Biochemist: The target is protein GvpK from Natrialbaceae, possibly just one domain of it: MTESPLEEIERQLNRATELETEDAMTLIRETQDRLESLEGDSSVDAKRRTELEERVQQRLRAVSERDAYDGGLGSAMNPTDDDAP

The starting design is a 67-residue minibinder: SRERKIARVRHLAAKSPEEIREYLTLDLRKDLEIAREVYREEPGMAIPARYLIYLIIDELARRAAAQ

Co-folded model of the target and the binder:
Amino acid sequence: MTESPLEEIERQLNRATELETEDAMTLIRETQDRLESLEGDSSVDAKRRTELEERVQQRLRAVSERDAYDGGLGSAMNPTDDDAP
Amino acid sequence: SRERKIARVRHLAAKSPEEIREYLTLDLRKDLEIAREVYREEPGMAIPARYLIYLIIDELARRAAAQ
């Protein structure tokens, strides 16, 4: 049994955790594309592929949520709003 | 903003350990500081904030061991 493309993908996801946001998003999107290309490939464990796809979706959500939080959508609110100190 | 920090802690404390593993290291560090602040300043949030601190510290330690 040769080394699985899924093992390679998992290492790629692990590396993404140490990247800054923009670079991480690029790597995660590449990972998503690689997983999509493996759909229906009988040599690939379909259950593990699906689990990794779910991980990619969760990571995209986590990075996007944090980026919106840091990007100041809330902090762009007018200080005259009811949220005064 | 105080209310945003409380909401962030409540949101993250509801995550499973598997979901926490999907956050970037730089984001977990920022959220750890938020959780520590909420723990210190918001008595009504002590349980979820403490739990989130543990979740994040465990994950950061796992990542450091893998470096």
């Amino acid at each position: 049994m040769t080394e699985s493309p899924l093992e390679e993908i998992e290492r790629q996801l692990n590396r993404a955790t140490e990247l800054e946001t923009e670079d991480a998003m690029t790597l995660i999107r590449e990972t998503q594309d690689r997983l999509e290309s493996l759909e229906g490939d009988s040599s690939v464990d379909a259950k593990r592929r699906t689990e990794l796809e779910e991980r990619v979706q969760q990571r995209l959500r986590a990075v996007s949520e944090r980026d919106a939080y840091d990007g100041g959508l809330g902090s762009a609110m007018n200080p005259t709003d009811d949220d005064a100190p | 903003s105080r209310e945003r920090k409380i909401a962030r802690v409540r949101h993250l404390a509801a995550k499973s350990p598997e979901e926490i593993r999907e956050y970037l290291t730089l984001d977990l560090r920022k959220d750890l500081e938020i959780a520590r602040e909420v723990y210190r300043e918001e008595p009504g949030m002590a349980i979820p904030a403490r739990y989130l601190i543990y979740l994040i510290i465990d994950e950061l330690a796992r990542r450091a061991a893998a470096q």

How does it sit?

Structural biologist: Binder Glu22 pairs with target Arg55 and Arg59, and binder Asp27 and Asp31 with target Arg66. The binder's Leu24 and Thr25 meet the target loop around Thr17, while its first helix lies against target Tyr69. All structures and outcomes here are computed, not measured.

Biochemist: The first mutant changes Glu19 to Gln and Leu24 to Ile. Glu19 grazes target Gln58; Leu24 contacts target Thr17, Ala24 and Val63.

Structural biologist: It is a far poorer predicted binder, with no reliable pose. Isoleucine branches nearer the backbone and may fit badly, though either mutation could be responsible.

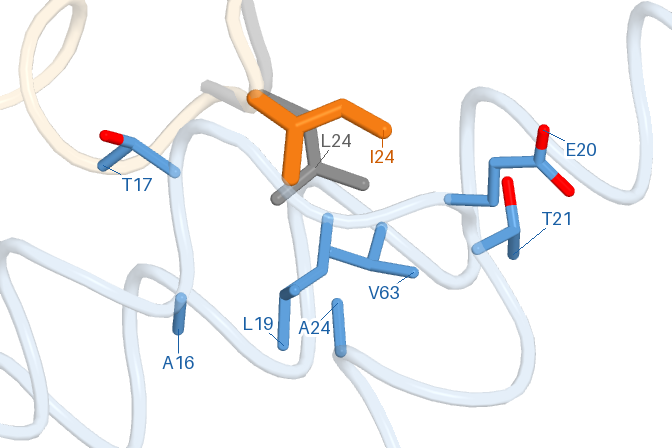
Leu24 to Ile, overlaid on the earlier pose near target Thr17, Ala24 and Val63, with the old side chain gray, the new one orange and target residues blue. Throughout, dashed lines are the polar contacts of just the one model drawn; the text follows the consensus of the predictions, so the two can differ.

Biochemist: What about Lys5 to Tyr with Leu26 to Pro? Lys5 brushes target Tyr69, and Leu26 rests on target Glu20.

Structural biologist: Computed binding goes up, making this the template, our running best. Tyr5 reaches target Pro85, and Pro26 lies against target Glu18, Leu19 and Glu20. Added packing, or proline stiffening the start of its helix, may outweigh a lost Thr25 hydrogen bond and Lys30 salt bridge on the binder.

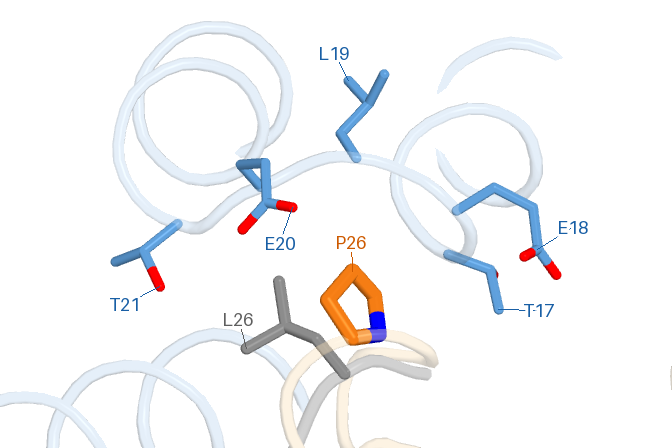
Leu26 to Pro beside target Glu18, Leu19 and Glu20.

Biochemist: Next, His11 to Lys and Glu19 to Leu. His11 hydrogen-bonds to target Glu65; Glu19 has no stable partner.

Structural biologist: This is much less likely to bind, by the model, and has no dependable placement. Lysine's charge suits glutamate, but its flexible chain may not reproduce histidine's bond.

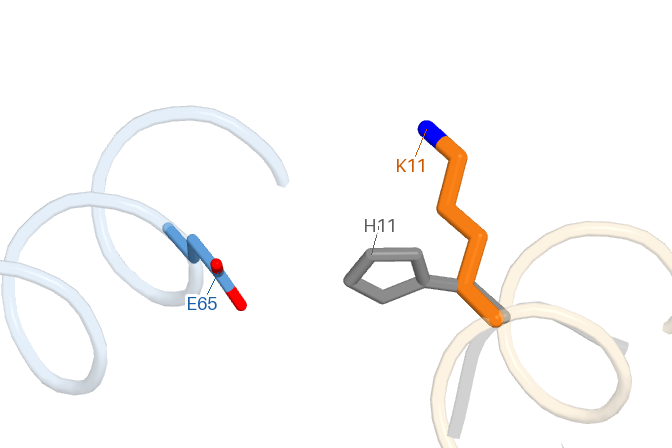
His11 to Lys, overlaid on the earlier pose by target Glu65.

Biochemist: And Thr25 to Asn with Asp27 to Thr? Thr25 hydrogen-bonds to target Glu18 and, backbone to backbone, Thr17. Asp27 leans on target Arg66.

Structural biologist: It is predicted to bind far more weakly, without a settled pose. Removing a negative charge beside Arg66 is a plausible cause.

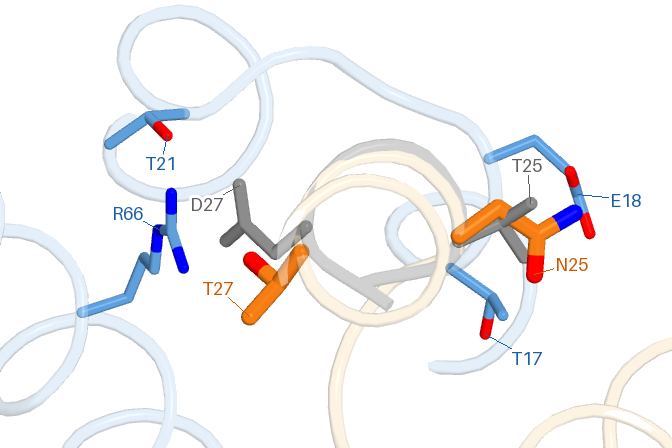
Thr25 to Asn and Asp27 to Thr, overlaid on the earlier pose near target Thr17, Glu18 and Arg66.

Biochemist: Take Lys15 to Met and Arg63 to Leu. Lys15 forms a salt bridge with target Glu65; Arg63 touches target Thr17, near the like-charged Arg59.

Structural biologist: Computed binding drops sharply, and no clear pose emerges. Any relief from repulsion apparently cannot offset replacing these charged side chains.

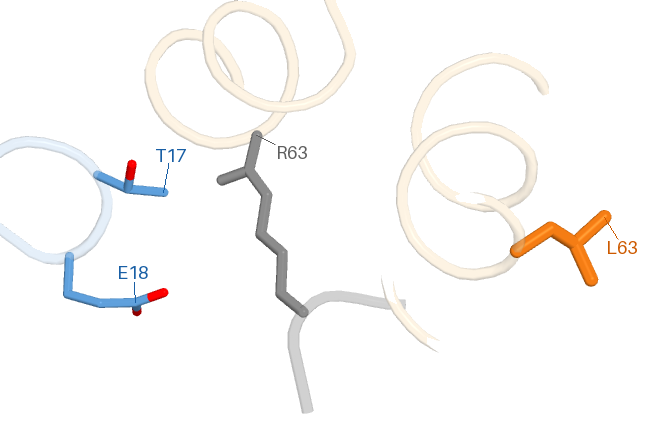
Arg63 to Leu, overlaid on the earlier pose near target Thr17 and Glu18.

Biochemist: Suppose Lys15 to Met comes with Glu22 to Trp, at the residue lying against target Arg55, Gln58 and Arg59?

Structural biologist: That gives a much poorer predicted binder, with uncertain placement. Tryptophan is bulky and cannot form salt bridges with those arginines, though Lys15's charge goes too.

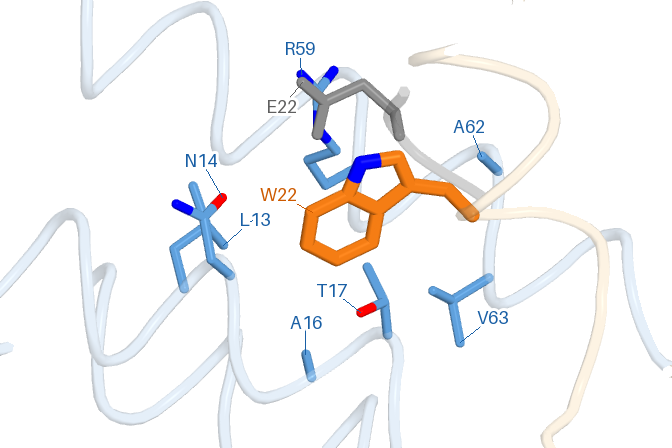
Glu22 to Trp with target Thr17, Arg59, Ala62 and Val63.

Biochemist: How about Glu22 to Lys and Asp31 to Glu? Both original residues pair with target arginines, Asp31 with Arg66.

Structural biologist: Predicted binding is far weaker, with no credible pose. Lysine probably repels Arg55 and Arg59, although the longer acid at 31 may contribute.

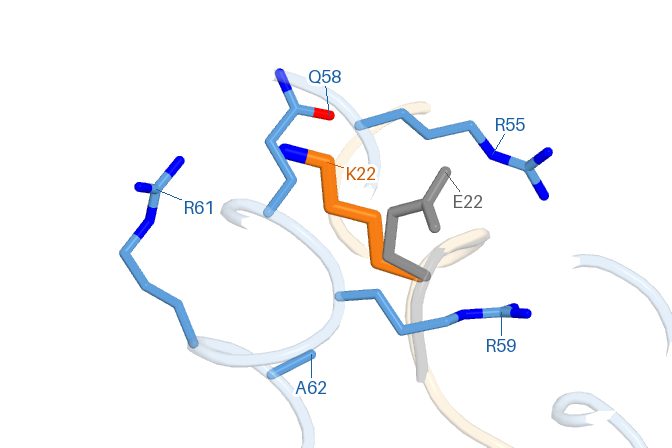
Glu22 to Lys, overlaid on the earlier pose near target Arg55, Gln58 and Arg59.

Biochemist: Now Arg4 to Glu and Leu24 to Gly. Arg4 binds target Tyr69 and Asp83, while Leu24 still sits among target Thr17, Ala24 and Val63.

Structural biologist: By the model, binding becomes much less likely, and the pose is unresolved. Glycine removes the hydrophobic side chain, and glutamate could repel Asp83.

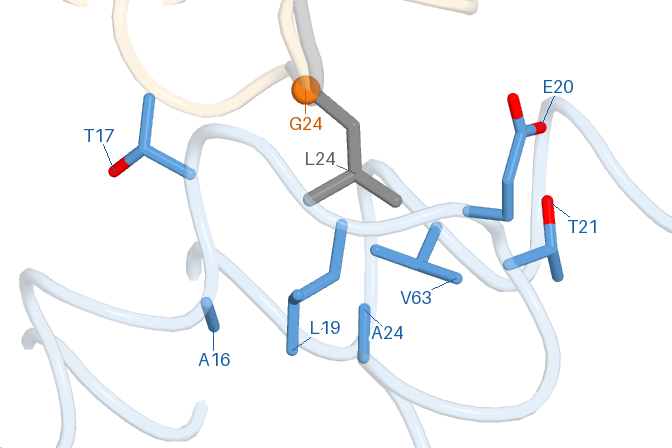
Leu24 to Gly, overlaid on the earlier pose near target Thr17, Ala24 and Val63.

Biochemist: What of Tyr23 to Met and Pro26 to Ser? Tyr23 covers target Ala62 and hydrogen-bonds to Glu65; Pro26 touches target Glu18 through Glu20.

Structural biologist: Computed binding falls steeply, leaving no trustworthy pose. Methionine lacks tyrosine's hydroxyl and serine lacks proline's rigidity; either could matter.

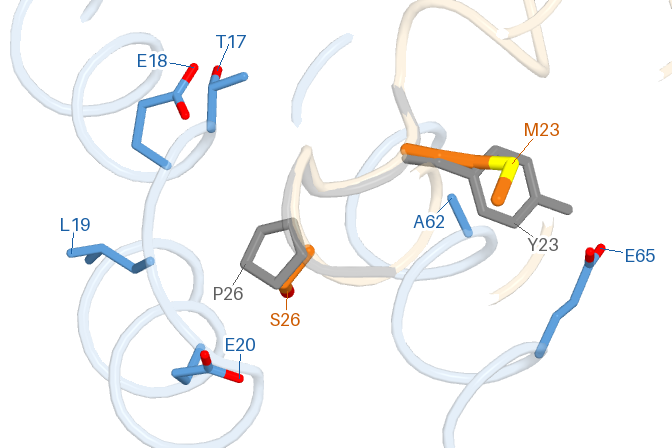
Pro26 to Ser and Tyr23 to Met, overlaid on the earlier pose near target Glu18, Leu19, Ala62 and Glu65.

Biochemist: Consider Arg4 to Trp with Thr25 to Asn. Arg4 holds target Tyr69 and Asp83; Thr25 holds target Thr17 and Glu18.

Structural biologist: This mutant is predicted to bind more tightly and becomes the template. Trp4 settles against target Tyr69, Gly72 and Leu73, a surface that plausibly suits a broad ring. Asn25 keeps the hydrogen bonds to Thr17 and Glu18, suggesting Asp27 to Thr was the earlier problem. The pose shifts, bringing binder Tyr5 onto target Met77 and breaking binder Lys15's salt bridge. Neither mutation can take sole credit.

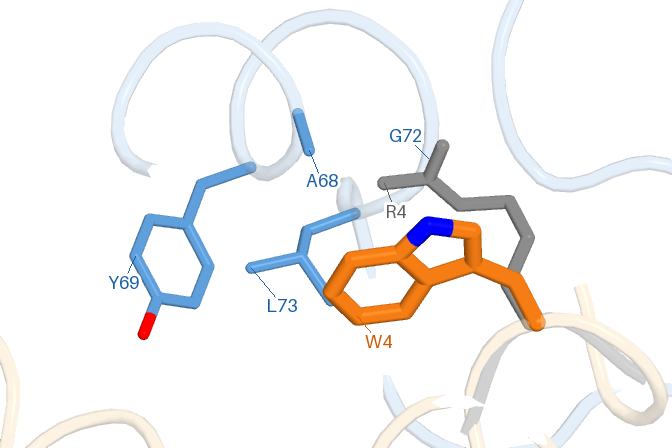
Arg4 to Trp near target Tyr69, Gly72 and Leu73, with the old binder overlaid on the new pose.

Biochemist: And His11 to Lys with Asp31 to Tyr? His11 hydrogen-bonds to target Glu65, and Asp31 now to target Tyr69.

Structural biologist: It is a far poorer predicted binder. Lys11 hardly reaches Glu65, while Tyr31 bonds to Glu65 and rests on Tyr69. Both mutants carrying Lys11 fare badly, which hints that histidine fits better.

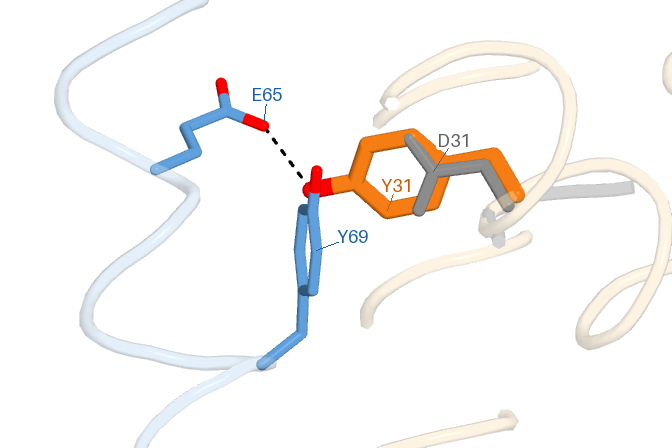
Asp31 to Tyr beside target Glu65 and Tyr69.

Biochemist: Then Ser1 to Arg and Glu42 to Phe? Ser1 skims target Gly72; Glu42 lies against target Met77.

Structural biologist: Computed binding goes down substantially. Neither new residue finds a steady partner. The pose moves, restoring binder Lys15's salt bridge but pulling binder Leu24 off target Thr17 and Arg59 and putting binder Arg8 near target Arg66. Lost packing and repulsion may explain it.

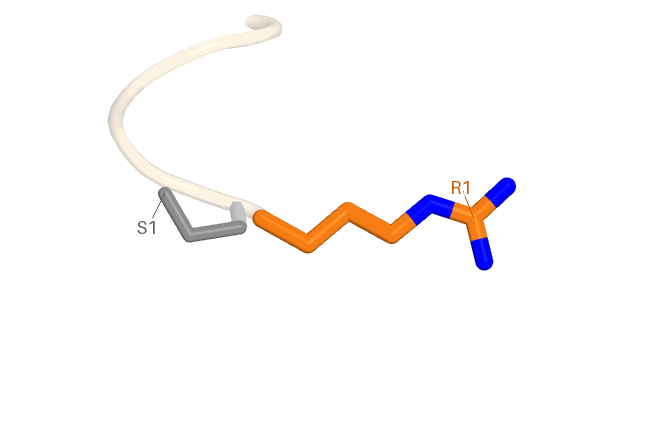
Ser1 to Arg, with the old binder overlaid on the new pose and no target residue close enough to draw.

Biochemist: What happens with Asn25 to Ile and Glu37 to Val? Asn25 grips target Thr17 and Glu18; Glu37 touches target Met77.

Structural biologist: The model finds binding much less likely and offers no firm pose. Unlike threonine or asparagine, isoleucine has no side-chain hydrogen bond to offer Glu18, and valine may fall short of Met77.

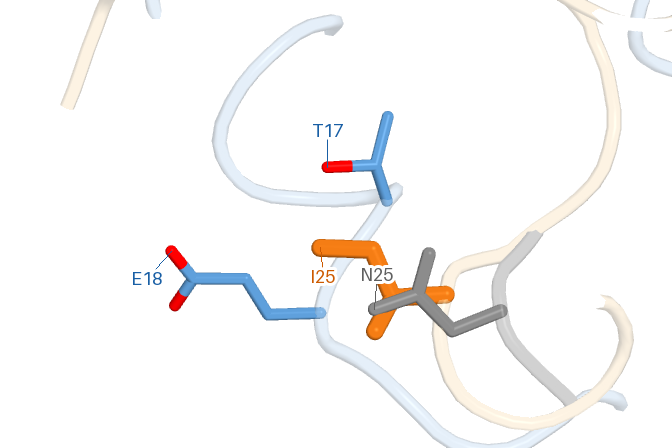
Asn25 to Ile beside target Thr17 and Glu18.

Biochemist: How do Arg8 to Lys and Glu42 to Lys fare? Arg8 bonds to target Glu65 and Tyr69, and Glu42 contacts target Met77.

Structural biologist: They are predicted to bind much more weakly, with no convincing pose. Lysine may be unable to span both partners as arginine's guanidinium does, but the charge reversal at 42 is also suspect.

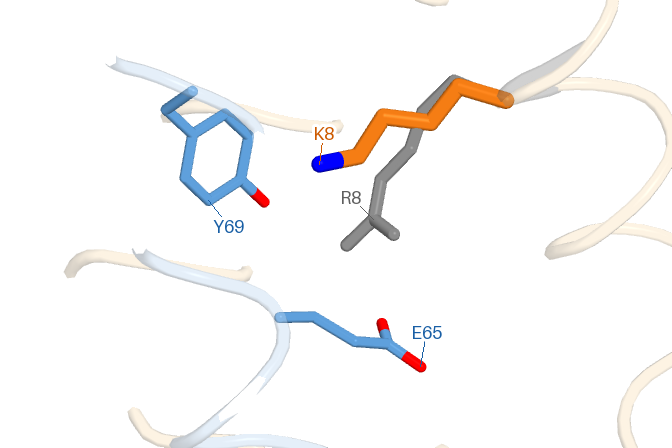
Arg8 to Lys, overlaid on the earlier pose near target Glu65 and Tyr69.

Biochemist: What about Leu12 to Met and Leu24 to Lys? Leu12 has no consistent contact; Leu24 now nestles against target Thr17, Leu19 and Arg59.

Structural biologist: Computed binding plunges, and placement is unreliable. Together with the isoleucine and glycine mutants, this suggests the site wants leucine's shape and hydrophobicity, though none changes it alone.

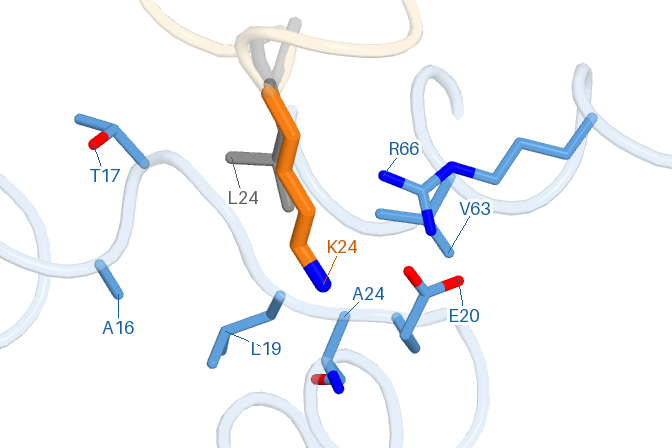
Leu24 to Lys, overlaid on the earlier pose near target Thr17, Leu19 and Val63.

Biochemist: And Leu12 to Arg with Arg21 to Lys? Leu12 lacks a steady partner, and Arg21 just grazes target Arg59.

Structural biologist: That is a much poorer predicted binder, without a defined pose. The contacts do not explain why.

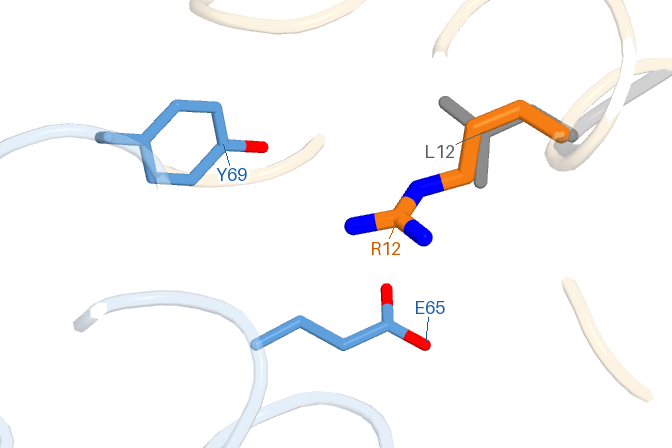
Leu12 to Arg, overlaid on the earlier pose near target Glu65 and Tyr69.

Biochemist: Which design is best overall?

Structural biologist: The template carrying Arg4 to Trp, Lys5 to Tyr, Thr25 to Asn and Leu26 to Pro. It is a far better predicted binder than the start, with a confidently modelled interface: SREWYIARVRHLAAKSPEEIREYLNPDLRKDLEIAREVYREEPGMAIPARYLIYLIIDELARRAAAQ

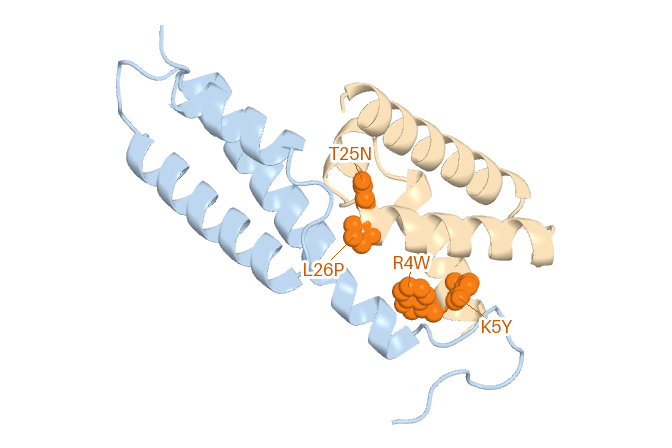
The final complex, with the target pale blue, the binder pale orange and side chains that differ from the start as orange spheres.

Biochemist: So what does this target want?

Structural biologist: Mutations come in pairs, so single assignments are inferences. The predictions favor aromatics at binder positions 4 and 5, against target Tyr69, Leu73 and Met77. For the target loop at Thr17 to Leu19, they favor leucine at 24, a small hydrogen-bonding side chain at 25 and proline at 26. Acids at binder 22 and 27 suit target Arg55, Arg59 and Arg66. Binder Arg8, His11 and Tyr23 surround target Glu65, while binder Asp31 bonds to Tyr69 and binder Glu37 and Glu42 touch Met77.

The predictions disfavor removing those acids, putting a hydrophobic residue at 25, or replacing Leu24. Even conservative swaps, such as leucine to isoleucine or arginine to lysine, call for caution.